The target is a bacterial polymerase beta nucleotidyltransferase domain-containing protein.

Target sequence: MRPKILIDKKEIVKKISDFFKGRNEILFAYIFGSFTEDETFNDVDIGIYLNPESLPTEVFYEVELSNQLEKILKIPVDIVILNKTSDFILHKATKGIMVKNNNDQIRTDYITKHWKMYWDFKDKIREQVMEMKRGNR

Starting binder: QNLDDIDIKFRVRQVEGDDDIYLVIARLTLNGETRLFEFFINLETGEYAFGEVADDIDDYGDEDDWTDEPDEDLDDEVKEVLKIVVDLIKEILR

Backbone model:
């Protein structure tokens, strides 16, 4: 029965966005990974971007965040801090589902900067492959 | 899904500080259920990316701020961006 899983996804998204509404240290957040890419999933990947001016000081911030969400969702949650992740992970995360947007200008500036870097990297690799093909033929 | 049964509305803006990148929010409504998608379109290179937006994120403005399809009164670049987004939505829904 495929409809039960699809209905559950929408409820899960709502619970996550509600959870983030009171968290001013988080500027934006996305659900990504298998939850967004596949019909079935075993866990939820969530990327969060923390406000650099108000970084949490708790040593176990990420663990407590994932534990609270796991209690609410009844499924495993993996938290990724987007502030210092690779451009590849950021690119995958921002193609998911946005569940928090507390500063749209910071979000769009950050996303477009990193997407431009990713696109530029892809172009350089494509150019090298094309040059290799021309050199062999 | 049947494209004729889906109401599609858009909001478009240029990304501040970047003349080549447009941000499009597309609202797709079928039988009272709404899904929101956000597209980043680079008109210079043709590169794009898109993702979904949870239903309760942001007030997307009054209904008057939304448009149904590219309008001939719109700026040429905005019309081009919206045509790209419409084509992408058609591919997503096939």
């Amino acid at each position: 029965m495929r409809p039960k899983i699809l209905i559950d996804k929408k409820e899960i998204v709502k619970k996550i966005s509600d959870f983030f509404k009171g968290r001013n240290e988080i500027l934006f957040a996305y659900i990504f990974g298998s939850f967004t890419e596949d019909e079935t999933f075993n866990d939820v990947d969530i990327g969060i971007y923390l406000n650099p001016e108000s970084l949490p000081t708790e040593v176990f911030y990420e663990v407590e965040l994932s534990n609270q969400l796991e209690k609410i969702l009844k499924i495993p949650v993996d938290i990724v801090i987007l502030n210092k992740t690779s451009d590849f992970i950021l690119h995958k995360a921002t193609k998911g589902i946005m569940v928090k947007n507390n500063n749209d200008q910071i979000r769009t500036d950050y996303i477009t900067k990193h997407w431009k870097m990713y696109w530029d990297f892809k172009d350089k690799i494509r150019e090298q492959v094309m040059e290799m093909k021309r050199g062999n033929r | 899904q049947n494209l004729d049964d889906i109401d599609i509305k858009f909001r478009v803006r240029q990304v501040e500080g970047d003349d080549d990148i447009y941000l499009v929010i597309a609202r797709l409504t079928l039988n009272g259920e709404t899904r929101l998608f956000e597209f980043f379109i680079n008109l210079e290179t043709g590169e794009y990316a898109f993702g979904e937006v949870a239903d309760d994120i942001d007030d997307y403005g009054d209904e008057d701020d939304w448009t149904d399809e590219p309008d001939e009164d719109l700026d040429d670049e905005v019309k081009e961006v919206l045509k790209i987004v419409v084509d992408l939505i058609k591919e997503i829904l096939r």

Nothing here has been measured: all structures and outcomes are computed predictions.

## Step 1

Swapping Glu16Arg + Glu38Arg + Asp58Thr into the starting binder, our first template, is predicted to weaken binding greatly. Binder Glu16 originally rests against target Gln105, and Glu38 forms a salt bridge with target Arg107. The variant has no reliable pose, perhaps partly because Arg38 would face another positive charge.

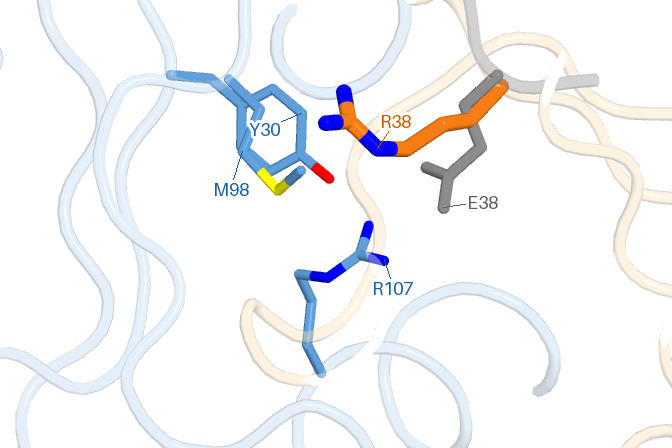
Glu38Arg overlaid near target Tyr30, Met98 and Arg107, with the old side chain gray, the new one orange and target residues blue. Throughout, dashed lines are the polar contacts of just the one model drawn; some don't hold up in repeat predictions, and the text doesn't count them.

## Step 2

Leu23Ala + Glu38Leu + Glu47Gln is strongly disfavored by the calculation, and no clear placement emerges. Leucine cannot keep the salt bridge to target Arg107. Gln47 would remove a negative charge near target Asp123, but any such relief fails to rescue the combination.

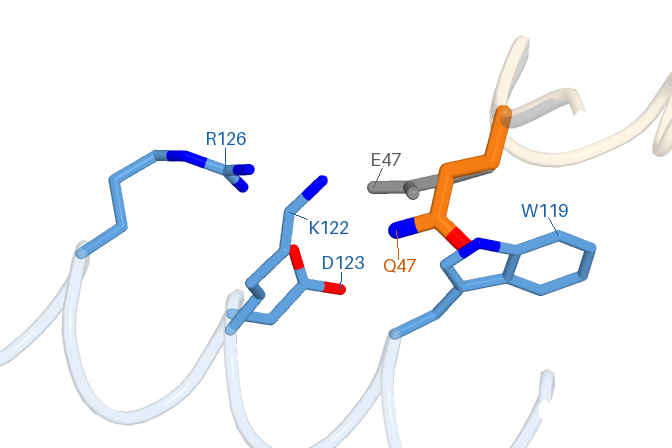
Glu47Gln overlaid near target Trp119, Lys122, Asp123 and Arg126.

## Step 3

With Arg13Lys + Ile21Leu + Asp58Pro, the modelled interface deteriorates sharply. In the template, Arg13 pairs with target Asp104, while Ile21 lies against target Thr112 and Lys116. Both replacements are conservative, and without a dependable pose the contacts cannot explain the loss.

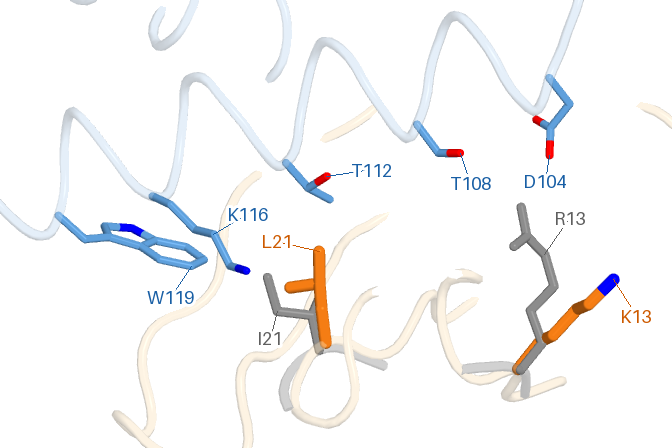
Ile21Leu and Arg13Lys overlaid near target Asp104, Thr112 and Lys116.

## Step 4

Phe40Ile + Val53Met + Asp58Ala is predicted to impair binding. The binder's Phe40 ring spans target Thr108, Ile111, Thr112 and Trp115. The variant sits differently, with Ile40 making no lasting contact and position 53 leaving target Met98 to graze Gln128. The broad ring may help hold the original orientation.

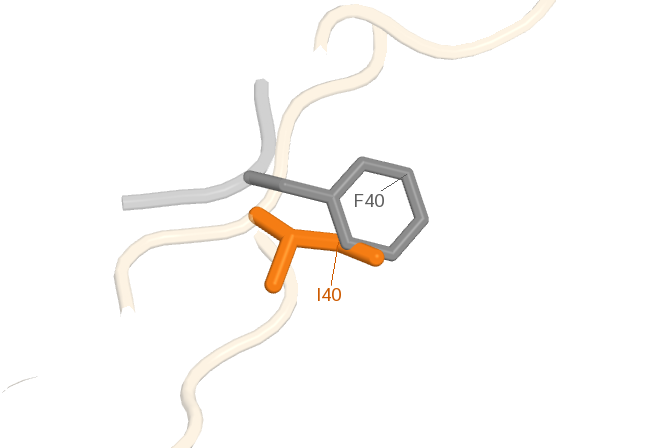
Phe40Ile, with the old binder overlaid on the new pose.

## Step 5

The Ala49Phe + Ala54Leu + Asp58Tyr variant is predicted to bind far more weakly, with its placement uncertain. Binder Ala49 nestles against target Trp115, and Ala54 touches target Val99 while hydrogen bonding, backbone to backbone, with Met98. These spots may have little room for larger side chains.

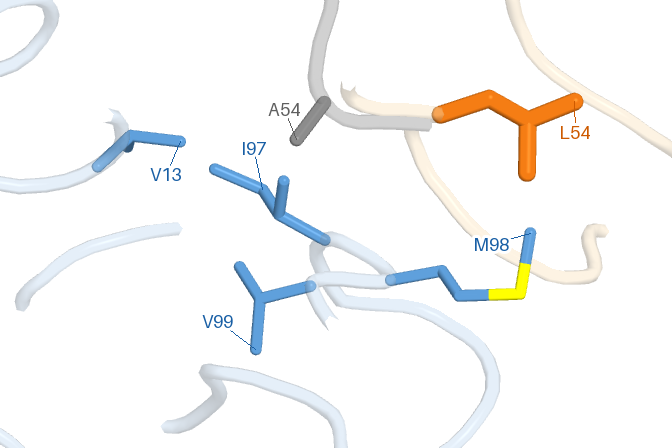
Ala54Leu overlaid near target Val13, Ile97, Met98 and Val99.

## Step 6

The calculation heavily disfavors Glu47Pro + Ala54Met + Asp58Leu and finds no convincing pose. Binder Glu47 lies in a strand, against target Trp119. Proline lacks a backbone NH and could distort that strand, while methionine again adds bulk at position 54.

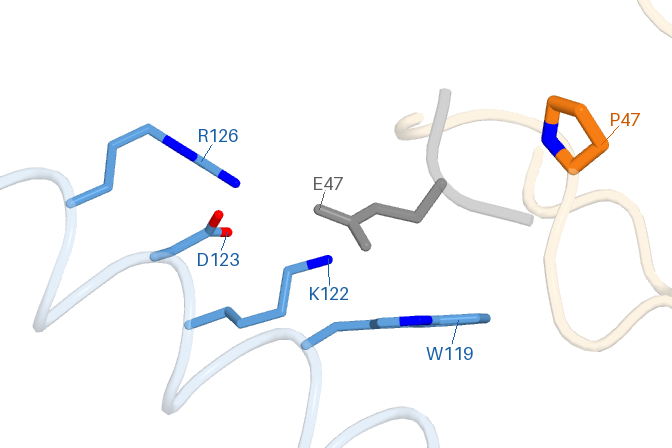
Glu47Pro overlaid near target Trp119 and Asp123.

## Step 7

Arg13Glu + Ile21Tyr + Glu38Ala is predicted to impair binding severely. The new contacts are uncertain, but Glu13 would face the like charge of target Asp104, and Ala38 cannot pair with target Arg107. Losing two salt bridges is a plausible cause.

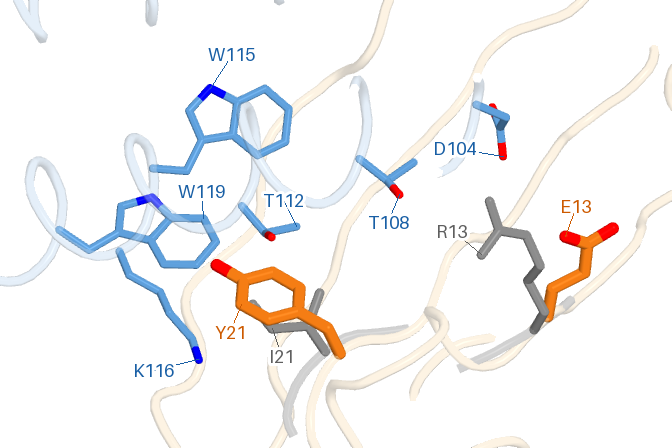
Ile21Tyr and Arg13Glu overlaid near target Asp104, Thr112 and Lys116.

## Step 8

The modelled interface deteriorates with Glu47Phe + Val53Glu + Ile57Thr, leaving the pose in doubt. The template's Val53 covers target Met98, and its Ile57 meets target Val99 and Lys100. Charged or polar replacements probably suit this packing less well.

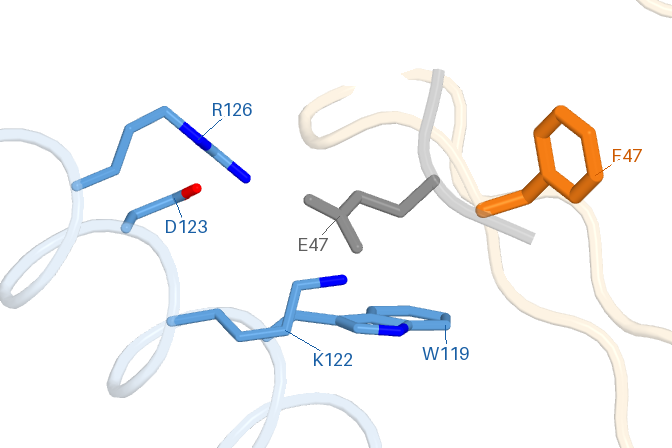
Glu47Phe overlaid near target Trp119 and Asp123.

## Step 9

Ile21Leu + Thr34Ile + Asp58Pro is predicted to weaken binding greatly, and the binder cannot be placed reliably. In the template, Thr34 only brushes target Lys10 and Asp58 has no stable partner, so the contacts offer little explanation.

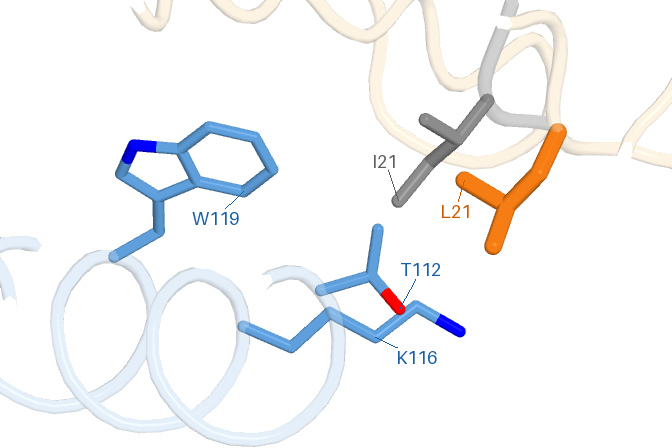
Ile21Leu overlaid near target Thr112, Lys116 and Trp119.

## Step 10

Arg13Lys + Val15Met + Ile21Leu is predicted to strengthen binding and becomes the template. Met15 reaches target Thr108, where valine touched Thr112. Leu21 keeps target Thr112 and trades Lys116 for Trp119. This repacking may outweigh two lost contacts: position 13 with target Asp104, and binder Phe40 with target Trp115.

Two of these swaps also appear in step 3, a reminder that a losing trio does not condemn each member.

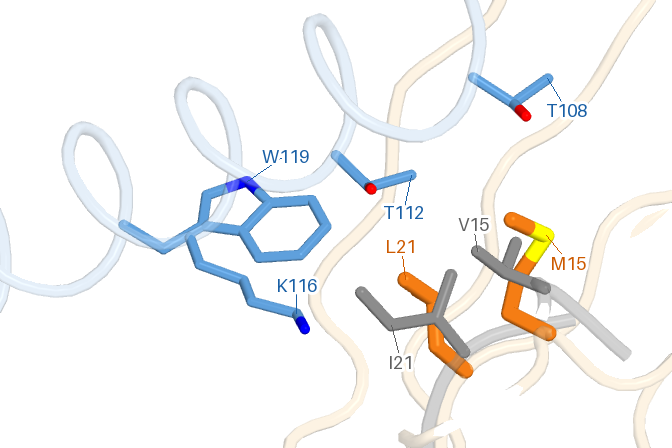
Ile21Leu and Val15Met beside target Thr108, Thr112, Lys116 and Trp119.

## Step 11

Gly17Lys + Phe37Tyr + Phe50Glu is disfavored by the calculation. The pose shifts, and neither Lys17 nor Tyr37 finds a steady partner on the target. Binder Phe50 skims target Thr94 and Lys95, whereas Glu50 skims only Lys95. Such faint contacts leave the cause unclear.

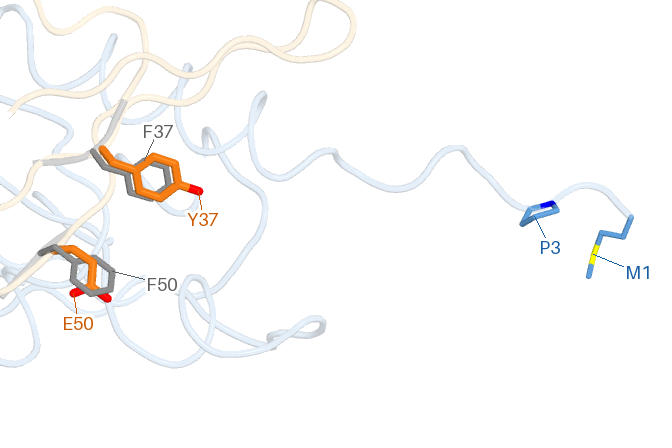
Phe50Glu and Phe37Tyr with target Met1 and Pro3.

## Step 12

With Phe37Tyr + Asp59Ile + Arg94Gln, the design is predicted to bind much more weakly. Of the replaced residues, only Asp59 reaches the target, lightly touching its Asn101 and Asp104. No trustworthy pose emerges, and the drop remains unexplained.

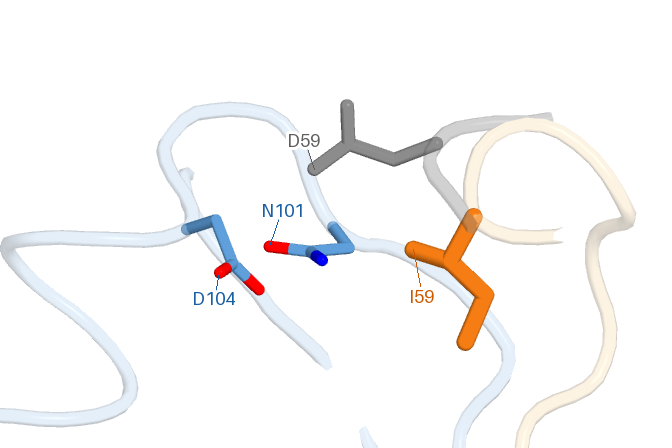
Asp59Ile overlaid near target Asn101 and Asp104.

## Step 13

Ala49Leu + Glu52Leu + Ala54Val makes the modelled interface deteriorate sharply, with no settled placement. All three swaps lie in or just after the binder strand that pairs with the backbone of target Gly96 and Met98. As in step 5, enlarging both alanines may crowd this pairing.

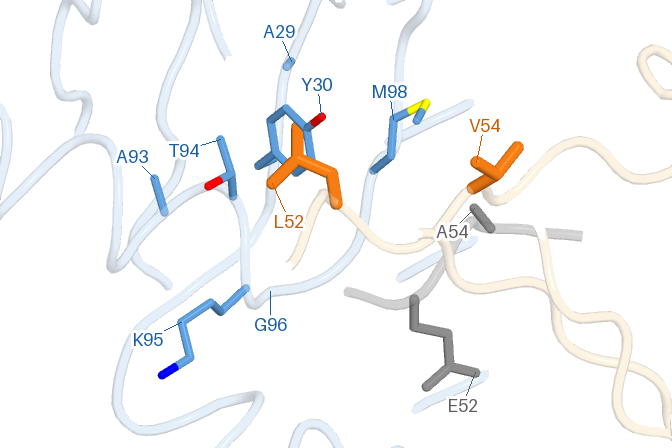
Glu52Leu and Ala54Val overlaid near target Tyr30, Gly96 and Met98.

## Step 14

The modelled interface improves with Asp58Pro + Asp59Ile + Glu77Asp, and all three swaps join the template. Pro58 gains a backbone hydrogen bond to target Asn101, and Ile59 settles against target Met98. Binder Asp77, in the helix, makes no lasting contact.

Nearby, binder Ile57 picks up target Met98 and binder Tyr60 meets target Asp104, although Asp56 loses its links to target Ser17 and Lys21. A less acidic loop may fit better here. Pro58 and Ile59 each appear in earlier losing sets, so the benefit seems to depend on context.

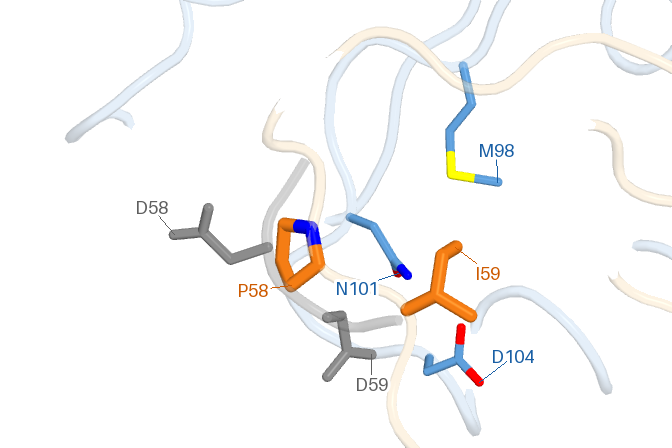
Asp59Ile and Asp58Pro beside target Met98, Asn101 and Asp104.

## Step 15

Arg35Ile + Phe37Tyr + Glu52Leu is predicted to improve binding and gives the next template. The pose shifts, and two previously idle positions engage the target's N-terminus. Ile35 lies against target Leu6 and Ile7, while Tyr37 rests on target Pro3 and hydrogen bonds to the Met1 backbone.

Leu52 keeps the backbone bonds to target Gly96 and Met98 and adds packing with Met1, Leu6 and Ile97. Binder Leu30 and Leu93 also close in on target Pro3. The swaps appear to cover one hydrophobic patch together, which may be why Tyr37 finds a partner here but not in step 11.

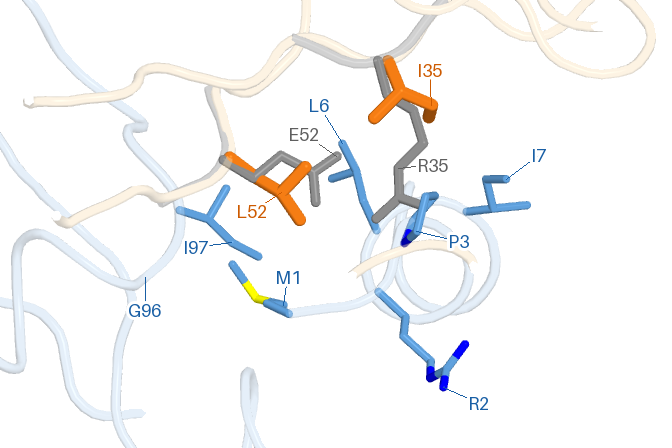
Glu52Leu and Arg35Ile beside target Met1, Leu6, Ile7 and Ile97.

## Step 16

The calculation strongly disfavors Ala54Asn + Trp66Phe + Val86Leu. Asn54 keeps the backbone bond to target Met98 but leans on Val13 instead of Val99, and binder Met15 loses target Asp109. Position 54 again seems to prefer a small residue, though the other two swaps, which make no steady target contact, could affect the binder's fold.

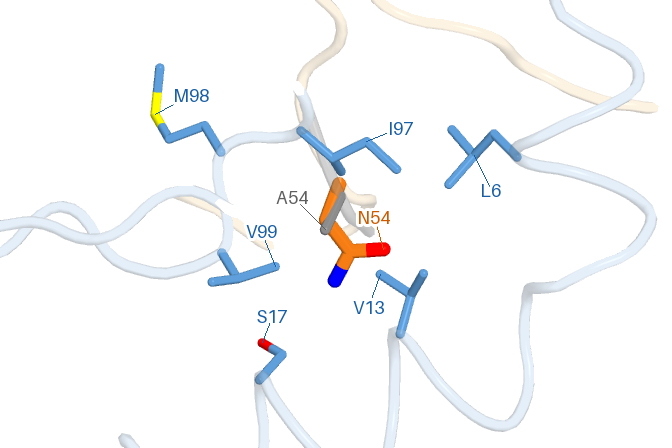
Ala54Asn beside target Val13, Met98 and Val99.

## Step 17

Asp18Glu + Glu38Lys + Ile57Glu is predicted to weaken binding greatly, and no credible pose remains. Lys38 would confront target Arg107 with a like charge. Glu57 would put an acid where isoleucine lies along target Met98 through Asn101. Either could contribute.

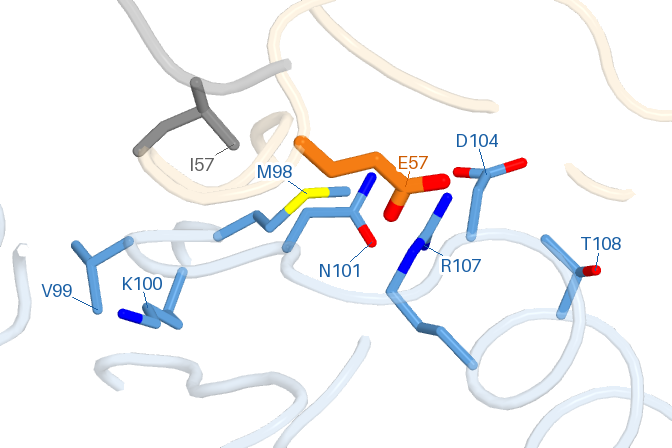
Ile57Glu overlaid near target Met98, Val99, Lys100 and Asn101.

## Step 18

The Glu33Arg + Phe50Ser + Leu52Thr variant is predicted to bind more weakly. Arg33 still touches target Ile7 but forfeits the salt bridge to Lys10. Thr52 keeps the backbone pairing and adds a hydrogen bond to target Gly96, yet loses Ile97. The extra bond apparently cannot make up for the lost packing and charge pairing.

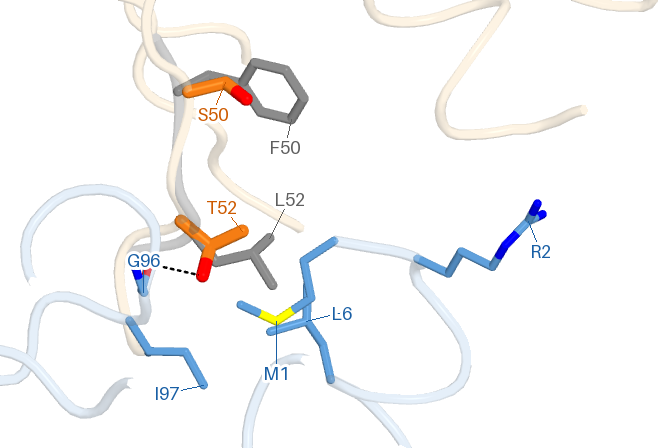
Leu52Thr and Phe50Ser beside target Met1, Leu6, Gly96 and Ile97.

## What this target wants

The best design is the template from step 15, carrying the swaps of steps 10, 14 and 15. It is predicted to bind far more tightly than the start, and its interface is modelled with confidence.

Final binder: QNLDDIDIKFRVKQMEGDDDLYLVIARLTLNGETILYEFFINLETGEYAFGLVADDIPIYGDEDDWTDEPDEDLDDDVKEVLKIVVDLIKEILR

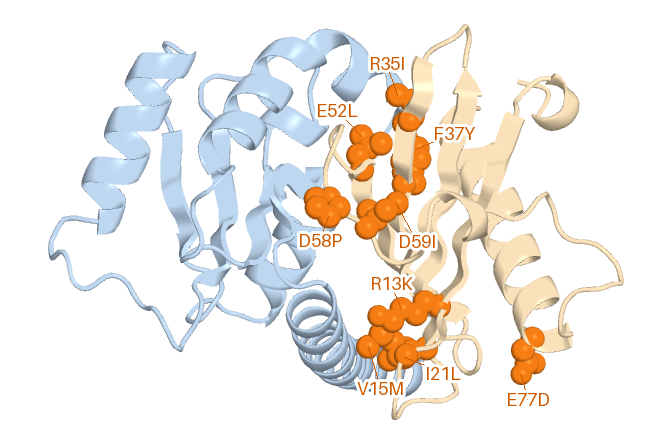
The final complex, with the target pale blue, the binder pale orange and side chains that differ from the start as orange spheres.

Because the swaps always come in threes, individual preferences are inferences. The predictions favor backbone pairing from binder positions 52 and 54 to target Gly96 and Met98, with hydrophobic Val53 and Ile57 alongside and Pro58 reaching target Asn101.

They also favor covering two flanking surfaces. Binder Ile35, Tyr37 and Leu52 supply aliphatic and aromatic packing for the target's N-terminus. Binder Met15, Leu21 and Phe40 do the same for the target helix from Thr108 to Trp115. Complementary charges complete the final model, where binder Glu38 pairs with target Arg107, Lys13 with target Asp104, and Glu33 and Asp55 with target Lys10.

The calculation disfavors every set that replaces binder Glu38, Phe40 or Glu47, enlarges Ala49 or Ala54, makes Ile57 polar, or reverses a salt-bridging charge, so these are the changes to avoid.